User: The target is a DUF5675 domain-containing protein from Fibrobacter.

Target sequence: MMVLVRQIRTEKSILGSLYLNGAFVCYTLENAAKAIPTGCYNVQNSKSTKFKRELPLVYNATVKASRGIRIHRGNTWEDSAGCILVGMSHNSEAYKPGVEPAVFESANAETMVTMLCRNENRLAIYEPQ

Starting minibinder sequence: MRVISIEELERMIRSGEIKDKKIEREVRRLRRRNPGHRYIVYNDKDGLFLIVVYDKNGRYVMFEPIFSNYLR

The two are predicted to dock like this:
């Protein structure tokens, strides 16, 4: 069971953490204006026509698979139109006024998460208050 | 998928529960190159051992995927 915990929300960005069975996997970054709702999702690796590679597809009854919401590499909110970006580290600058968070080592994080999604098919997204 | 420690994986190698020279070699290499580091091991039903390495401060260093059919 994968769990995404949204931890820091700015005007443009949501910085979070991804866990698998309670173990930290990586950091996440989402576009605050376009992020999918909290809740439970199916996850399935499939080939992305946009990115030309296998990536986890995230969907449920509300966020249909045809919307193409995926977990993939990227560094800032600008790289997401609703997809979940992943990285192995984040910019401590995210805590300064006027600076949006970024994630790094995103290609490695994408590879790692895609490998984990070979046999992990569920994602829960939470945003604690 | 199960999450185990590198120490548990080493114990399984020493006991003979895992008889895969590739896993044994790569674990030894990772420990030698990353002394005092922390490790998380993800193991799935299809023989993946994904080893993730973090430094003493909890910062990501690298990961190593190893595929093995040690139970078959």
């Amino acid at each position: 069971m994968m769990v995404l915990v949204r931890q820091i929300r700015t005007e443009k960005s949501i910085l979070g953490s991804l866990y698998l069975n309670g173990a930290f996997v990586c950091y996440t970054l989402e576009n605050a204006a376009k992020a999918i709702p909290t809740g439970c999702y199916n996850v399935q690796n499939s080939k992305s026509t946009k990115f030309k590679r296998e990536l986890p597809l995230v969907y449920n009854a509300t966020v249909k698979a045809s919307r193409g919401i995926r977990i993939h590499r990227g560094n800032t909110w600008e790289d997401s139109a609703g997809c979940i970006l992943v990285g192995m580290s984040h910019n401590s600058e995210a805590y300064k006024p006027g600076v949006e968070p970024a994630v790094f080592e995103s290609a490695n994080a994408e590879t790692m998460v895609t490998m984990l999604c070979r046999n992990e098919n569920r994602l829960a997204i939470y945003e604690p208050q | 998928m199960r999450v185990i420690s590198i120490e548990e994986l080493e114990r399984m190698i020493r006991s003979g529960e895992i008889k895969d020279k590739k896993i044994e070699r790569e674990v030894r290499r990772l420990r030698r190159r990353n002394p005092g580091h922390r490790y998380i091991v993800y193991n799935d039903k299809d023989g993946l051992f994904l080893i993730v390495v973090y430094d003493k401060n909890g910062r990501y260093v690298m990961f190593e995927p190893i595929f093995s059919n040690y139970l078959r």

All structures and binding changes here are a model's predictions, not measurements.

What does the binder mutation L48→V do?

Advisor: It makes the design much less likely to bind, by the model. L48, on the binder's third strand, rests against M115 in a target helix, and with valine the model cannot place the binder reliably. Valine is shorter and branches closer to the backbone, so it may fail to reach that methionine. The starting design remains the running best.

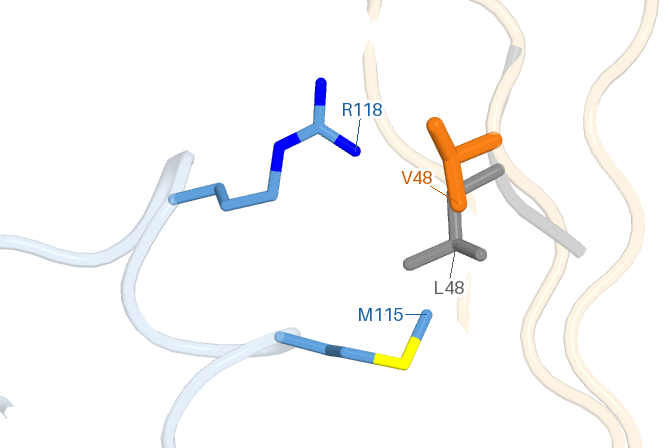
L48→V is shown with the old side chain in gray, the new one in orange, and target M115 and R118 in blue. Each close-up shows one of several predicted models, with close polar atoms joined by dashes; a bond that most other predictions lack is treated as absent in the text.

User: How does F67→I fare?

Advisor: This candidate is less likely to bind in the prediction and is set aside. F67, on the binder's fourth strand, lies against target R118, whereas the isoleucine version has no dependable docked structure. A flat ring may suit the arginine better than a branched chain does.

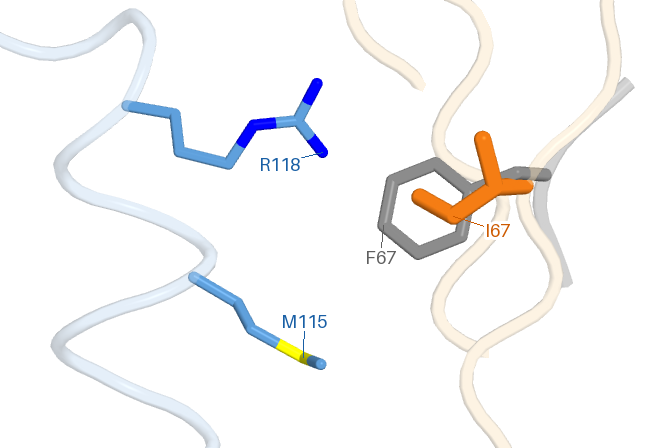
F67→I appears beside target M115 and R118.

User: What about M1→F/D46→Y?

Advisor: The model finds binding far less likely, so neither mutation is kept. Binder M1 touches target L20, L116 and E120, with backbone hydrogen bonds to N21 and E120. In another binder loop, D46 hydrogen-bonds to target N119. Bulky rings could disturb either site, but the new arrangement is uncertain and the two effects cannot be separated.

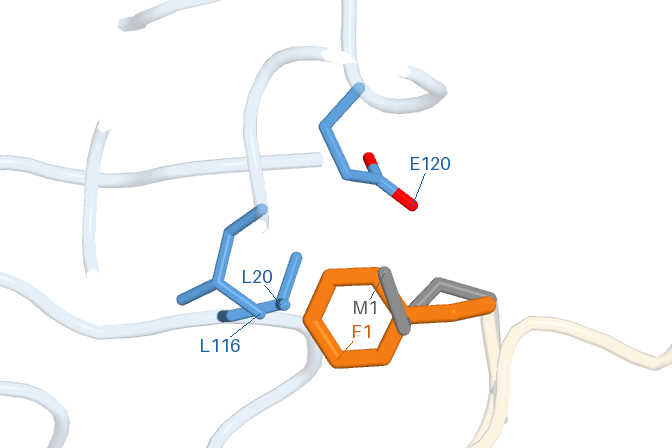
M1→F is overlaid on the earlier design's pose near target L20, L116 and E120.

User: What happens with V3→E/I40→Y?

Advisor: Binding becomes much less likely by the model, and the running best stands. On the binder's first two strands, V3 meets target A23 and I40 grazes target F24. The candidate has no trustworthy placement. A charge beside the nonpolar alanine could be costly, as could a larger ring near the phenylalanine.

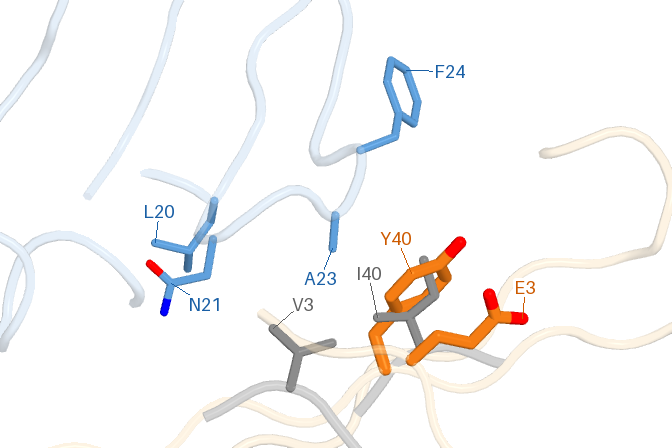
V3→E/I40→Y is superimposed on the earlier design's pose, with target L20, N21, A23 and F24.

User: And K45→M/P65→V?

Advisor: The pair is predicted to be less likely to bind and is dropped. The binder's loop residue K45 leans on target N119 and hydrogen-bonds to it, while P65, on the fourth strand, touches target M115. The new contacts are unresolved. Methionine's lack of a polar tip may matter, or replacing proline may alter the local backbone.

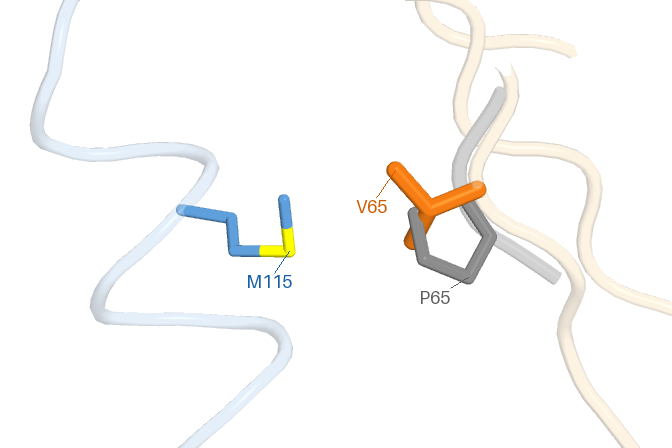
P65→V is drawn next to target M115.

User: What does Y42→M do?

Advisor: It leaves the design less likely to bind, by the model, and is not carried forward. From the binder's second strand, Y42 nestles among target L20, V25 and L116 and hydrogen-bonds to the backbone of target F24. Methionine yields no clear binding geometry. Although hydrophobic, it probably fills this patch less well than a broad, rigid ring.

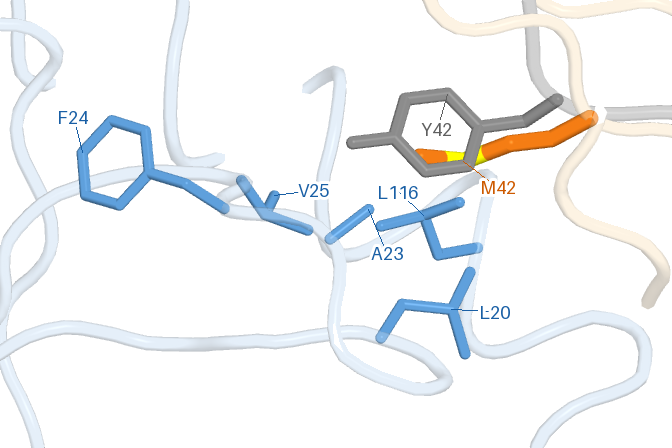
Y42→M is shown among target L20, A23, F24, V25 and L116.

User: How about L48→Y?

Advisor: The model rates this candidate less likely to bind, so leucine stays. Whether tyrosine preserves the contact with target M115 is unknown, because the complex is not predicted with confidence. Taken with valine, it suggests that shape matters here: one replacement may be too short, the other too wide and stiff.

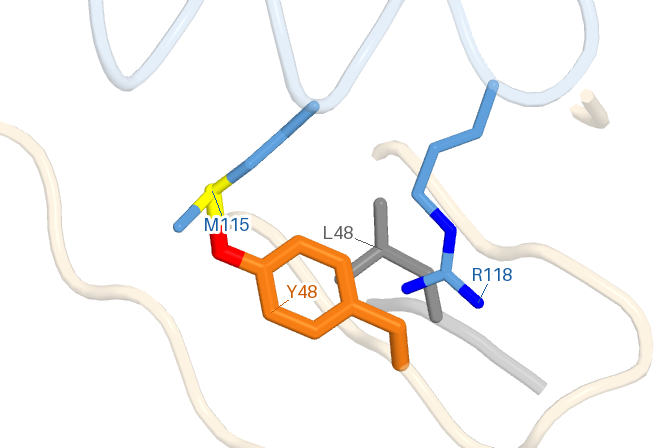
L48→Y appears with target M115 and R118.

User: What comes of V3→N/F67→D?

Advisor: Predicted binding is far less likely, and both mutations are discarded. Binder V3 and F67 offer nonpolar surfaces to target A23 and R118, respectively, and both become polar. Aspartate could in principle pair with arginine, but there is no reliable structure to support that, and this candidate alone cannot apportion the loss.

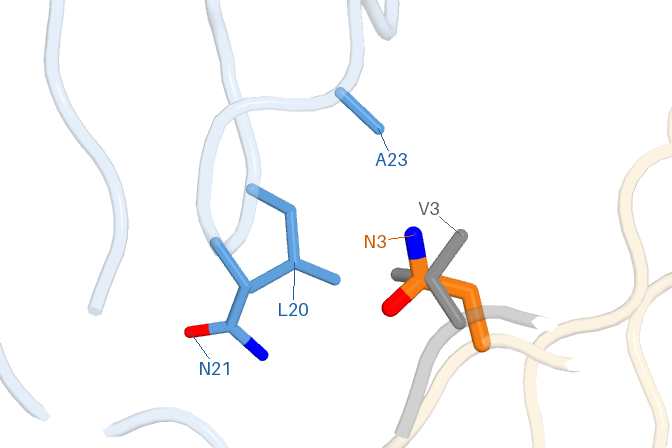
V3→N is pictured near target L20, N21 and A23.

User: And D46→T?

Advisor: With threonine the design is less likely to bind, by the model, leaving the running best unchanged. Binder D46 hydrogen-bonds to target N119, and where threonine would sit is unclear. It can form hydrogen bonds too, so aspartate's shape or negative charge may be what this loop needs.

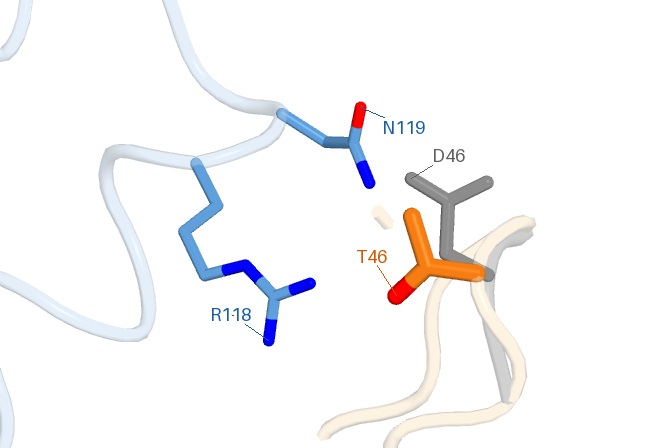
D46→T is shown alongside target R118 and N119.

User: What happens with Y42→F?

Advisor: This candidate is more likely to bind, by the model, and becomes the running best. Removing the hydroxyl gives up the hydrogen bond to the target's F24 backbone, but the ring keeps target L20, V25 and L116 and adds A23. Binder L50 also gains contact with target M115. Together with the methionine result, this suggests that the ring is the valuable part, and that burying the hydroxyl may cost more than its bond repays.

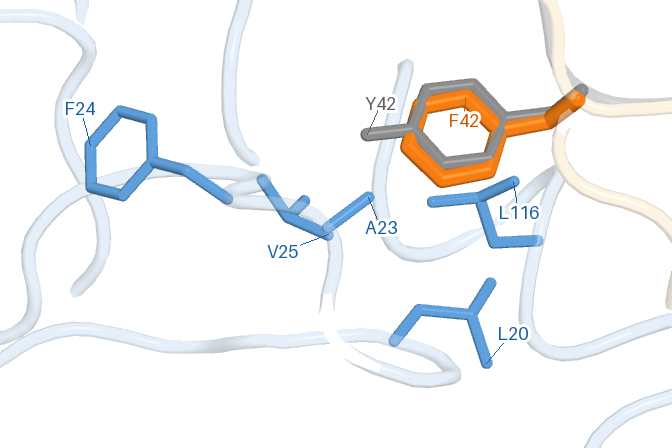
Y42→F is drawn amid target L20, A23, F24, V25 and L116.

User: How does I40→F/Y54→F fare?

Advisor: It is much less likely to bind than the running best, the model predicts, and is not kept. Binder I40 skims target A23 and F24, and Y54, on the third strand, sits against that same F24. No convincing complex emerges after the change. A ring at position 40 might crowd the site, or the hydroxyl at 54 might be useful.

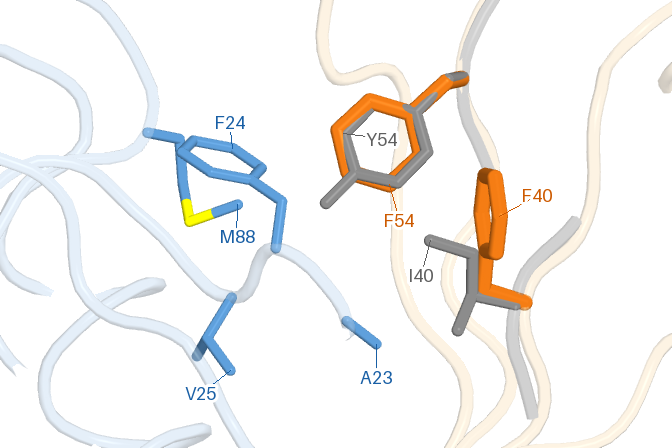
I40→F/Y54→F is laid over the earlier design's pose beside target A23, F24, V25 and M88.

User: What does F67→D do by itself?

Advisor: The model makes binding less likely, so phenylalanine is retained. In the running best, binder F67 only brushes target R118, and aspartate does the same without forming a salt bridge. These contacts do not explain the decline. The larger loss with V3→N/F67→D hints that V3→N also hurts, although that candidate has a different parent.

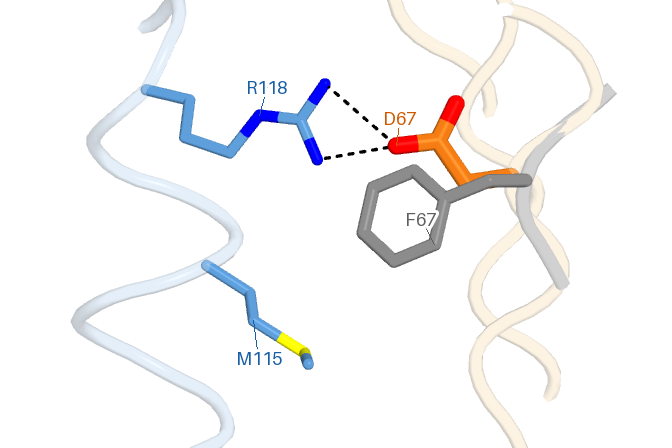
F67→D appears near target M115 and R118.

User: What about L50→Y/F63→V?

Advisor: This pair is far less likely to bind in the prediction and goes no further. Both binder strand residues face the target's helical surface, L50 meeting M112 and M115, and F63 covering N108, T111 and M112. The model cannot settle on a placement for the candidate. Tyrosine may overfill one space, or valine may leave the other underfilled.

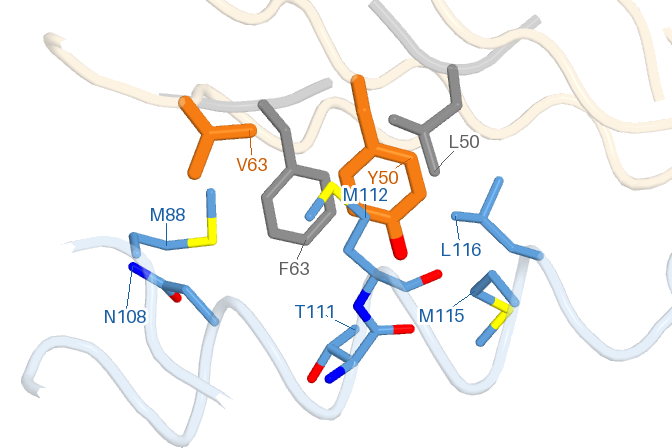
L50→Y/F63→V is shown with target M88, N108, T111, M112, M115 and L116.

User: What comes of R14→A/N34→Y?

Advisor: Binding is more likely, by the model, and both mutations join Y42→F in the running best. Position 14 is in the binder's first helix and position 34 in a loop, and neither touches the target consistently before or after. Contacts therefore offer no explanation. An effect on the binder's own fold is possible, but neither mutation can be credited alone.

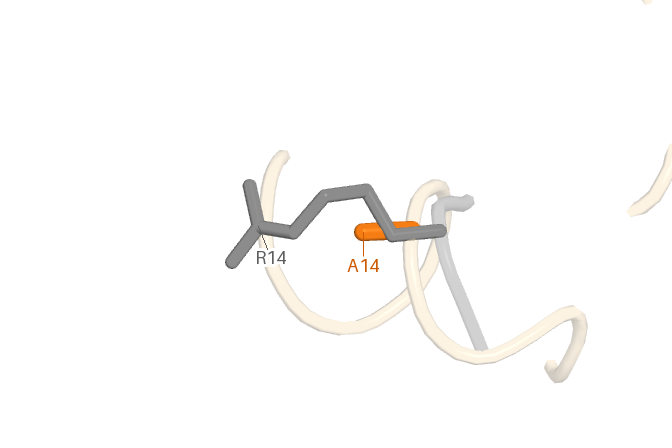
R14→A is shown with no target residue near enough to draw.

User: And I40→K/L48→A?

Advisor: The model judges this candidate much less likely to bind, so the running best holds. In that design, binder I40 lightly touches target A23 and F24, and binder L48 only just reaches target M115. The replacements cannot be located with confidence. Lysine would bring charge to a nonpolar edge and alanine would shorten the reach toward the methionine, either of which could hurt.

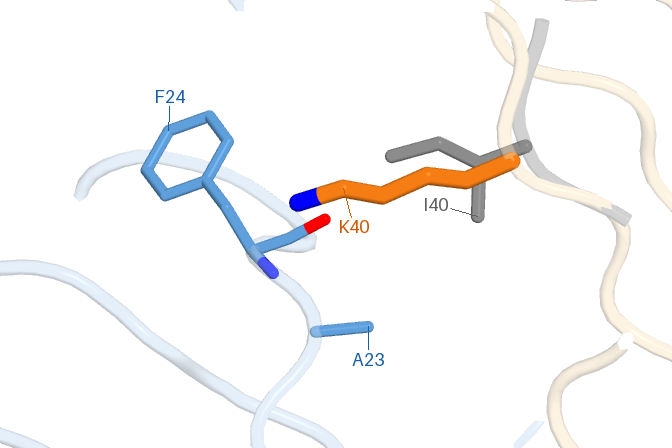
I40→K is pictured beside target A23 and F24.

User: How does D44→E/F63→W fare?

Advisor: It is predicted to be far less likely to bind, and neither mutation stays. D44, on the binder's second strand, lies against target N119 and hydrogen-bonds to it, while binder F63 contacts target N108, T111 and M112. The candidate's docking is uncertain. Both mutations keep the chemical class but add size, so at least one site may have little spare room.

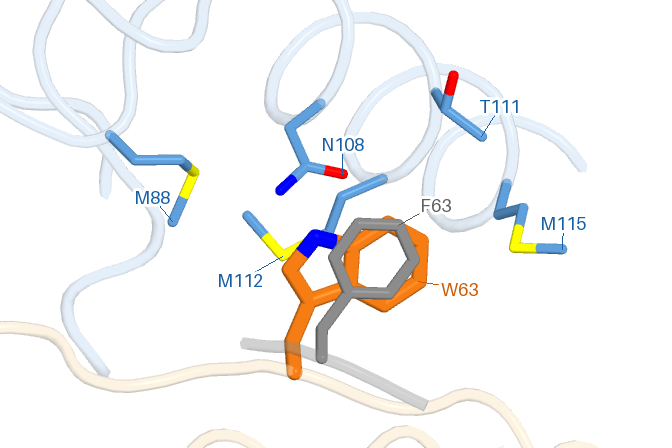
F63→W is drawn with target M88, N108, T111, M112 and M115.

User: What happens with I23→L/L48→M?

Advisor: The design becomes more likely to bind, by the model, and both mutations enter the running best. Binder M48 settles against target M115, which leucine only grazes, and binder D46 gains a salt bridge to target R118. Position 23, in the binder's second helix, has no lasting target contact either way. A long, flexible, unbranched chain at 48 may fit where valine, alanine and tyrosine seem not to, though I23→L could contribute through the fold.

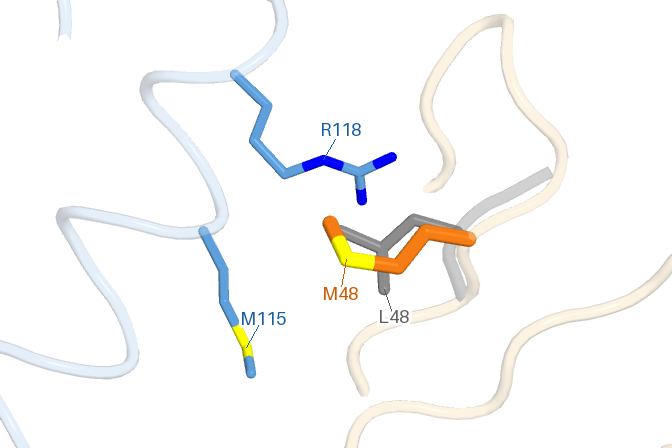
L48→M appears alongside target M115 and R118.

User: What about I40→L/F67→H?

Advisor: By the model, binding is much less likely, and the pair is left out. Binder L40 rests on target A23, where isoleucine lightly touches both A23 and F24. Binder H67, like phenylalanine, hardly meets target R118. Elsewhere, binder D46 loses its salt bridge to target R118, and binder L50 loses contact with target M115. A closer local fit may thus come with a shift across the interface, though either mutation could cause it.

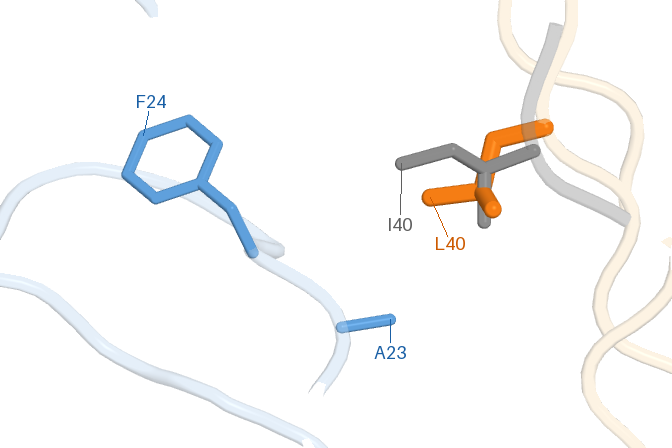
I40→L is shown next to target A23 and F24.

User: Which design is best overall?

Advisor: The one carrying R14→A/I23→L/N34→Y/Y42→F/L48→M. By the model, it is far more likely to bind than the start, and its interface is predicted with confidence.

Its sequence is: MRVISIEELERMIASGEIKDKKLEREVRRLRRRYPGHRYIVFNDKDGMFLIVVYDKNGRYVMFEPIFSNYLR

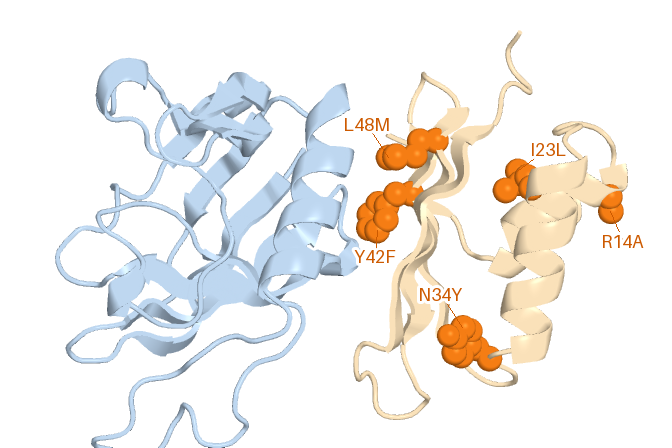
The whole final complex shows the target in pale blue, the binder in pale orange, and side chains that differ from the start as orange spheres.

User: What does this target want from a binder?

Advisor: The predictions favor a closely fitted hydrophobic sheet with a polar edge. At binder position 42 they prefer phenylalanine to tyrosine or methionine, set among target L20, A23, V25 and L116. Binder M1 and V3 extend that nonpolar cover, while binder Y54 and Y60 bring rings to target F24 and M88, respectively.

Along the target's helical surface from N108 to L116, they favor the binder's nonpolar M48, L50, F63 and P65. Position 48 appears to need reach without bulk, although methionine's advantage is seen only together with I23→L.

At the polar edge, binder D44, K45 and D46 hydrogen-bond to target N119, and the short acidic side chains form salt bridges with target R118. Phenylalanine remains preferred at binder position 67 despite its marginal contact, and R14→A/N34→Y is favored as a pair away from the interface.

The predictions argue against valine or tyrosine at binder position 48, threonine at 46, and isoleucine or aspartate at 67. More tentatively, because the evidence comes from paired mutations, they discourage polar residues at 3, replacing I40, enlarging D44 or L50, and changing the size of F63.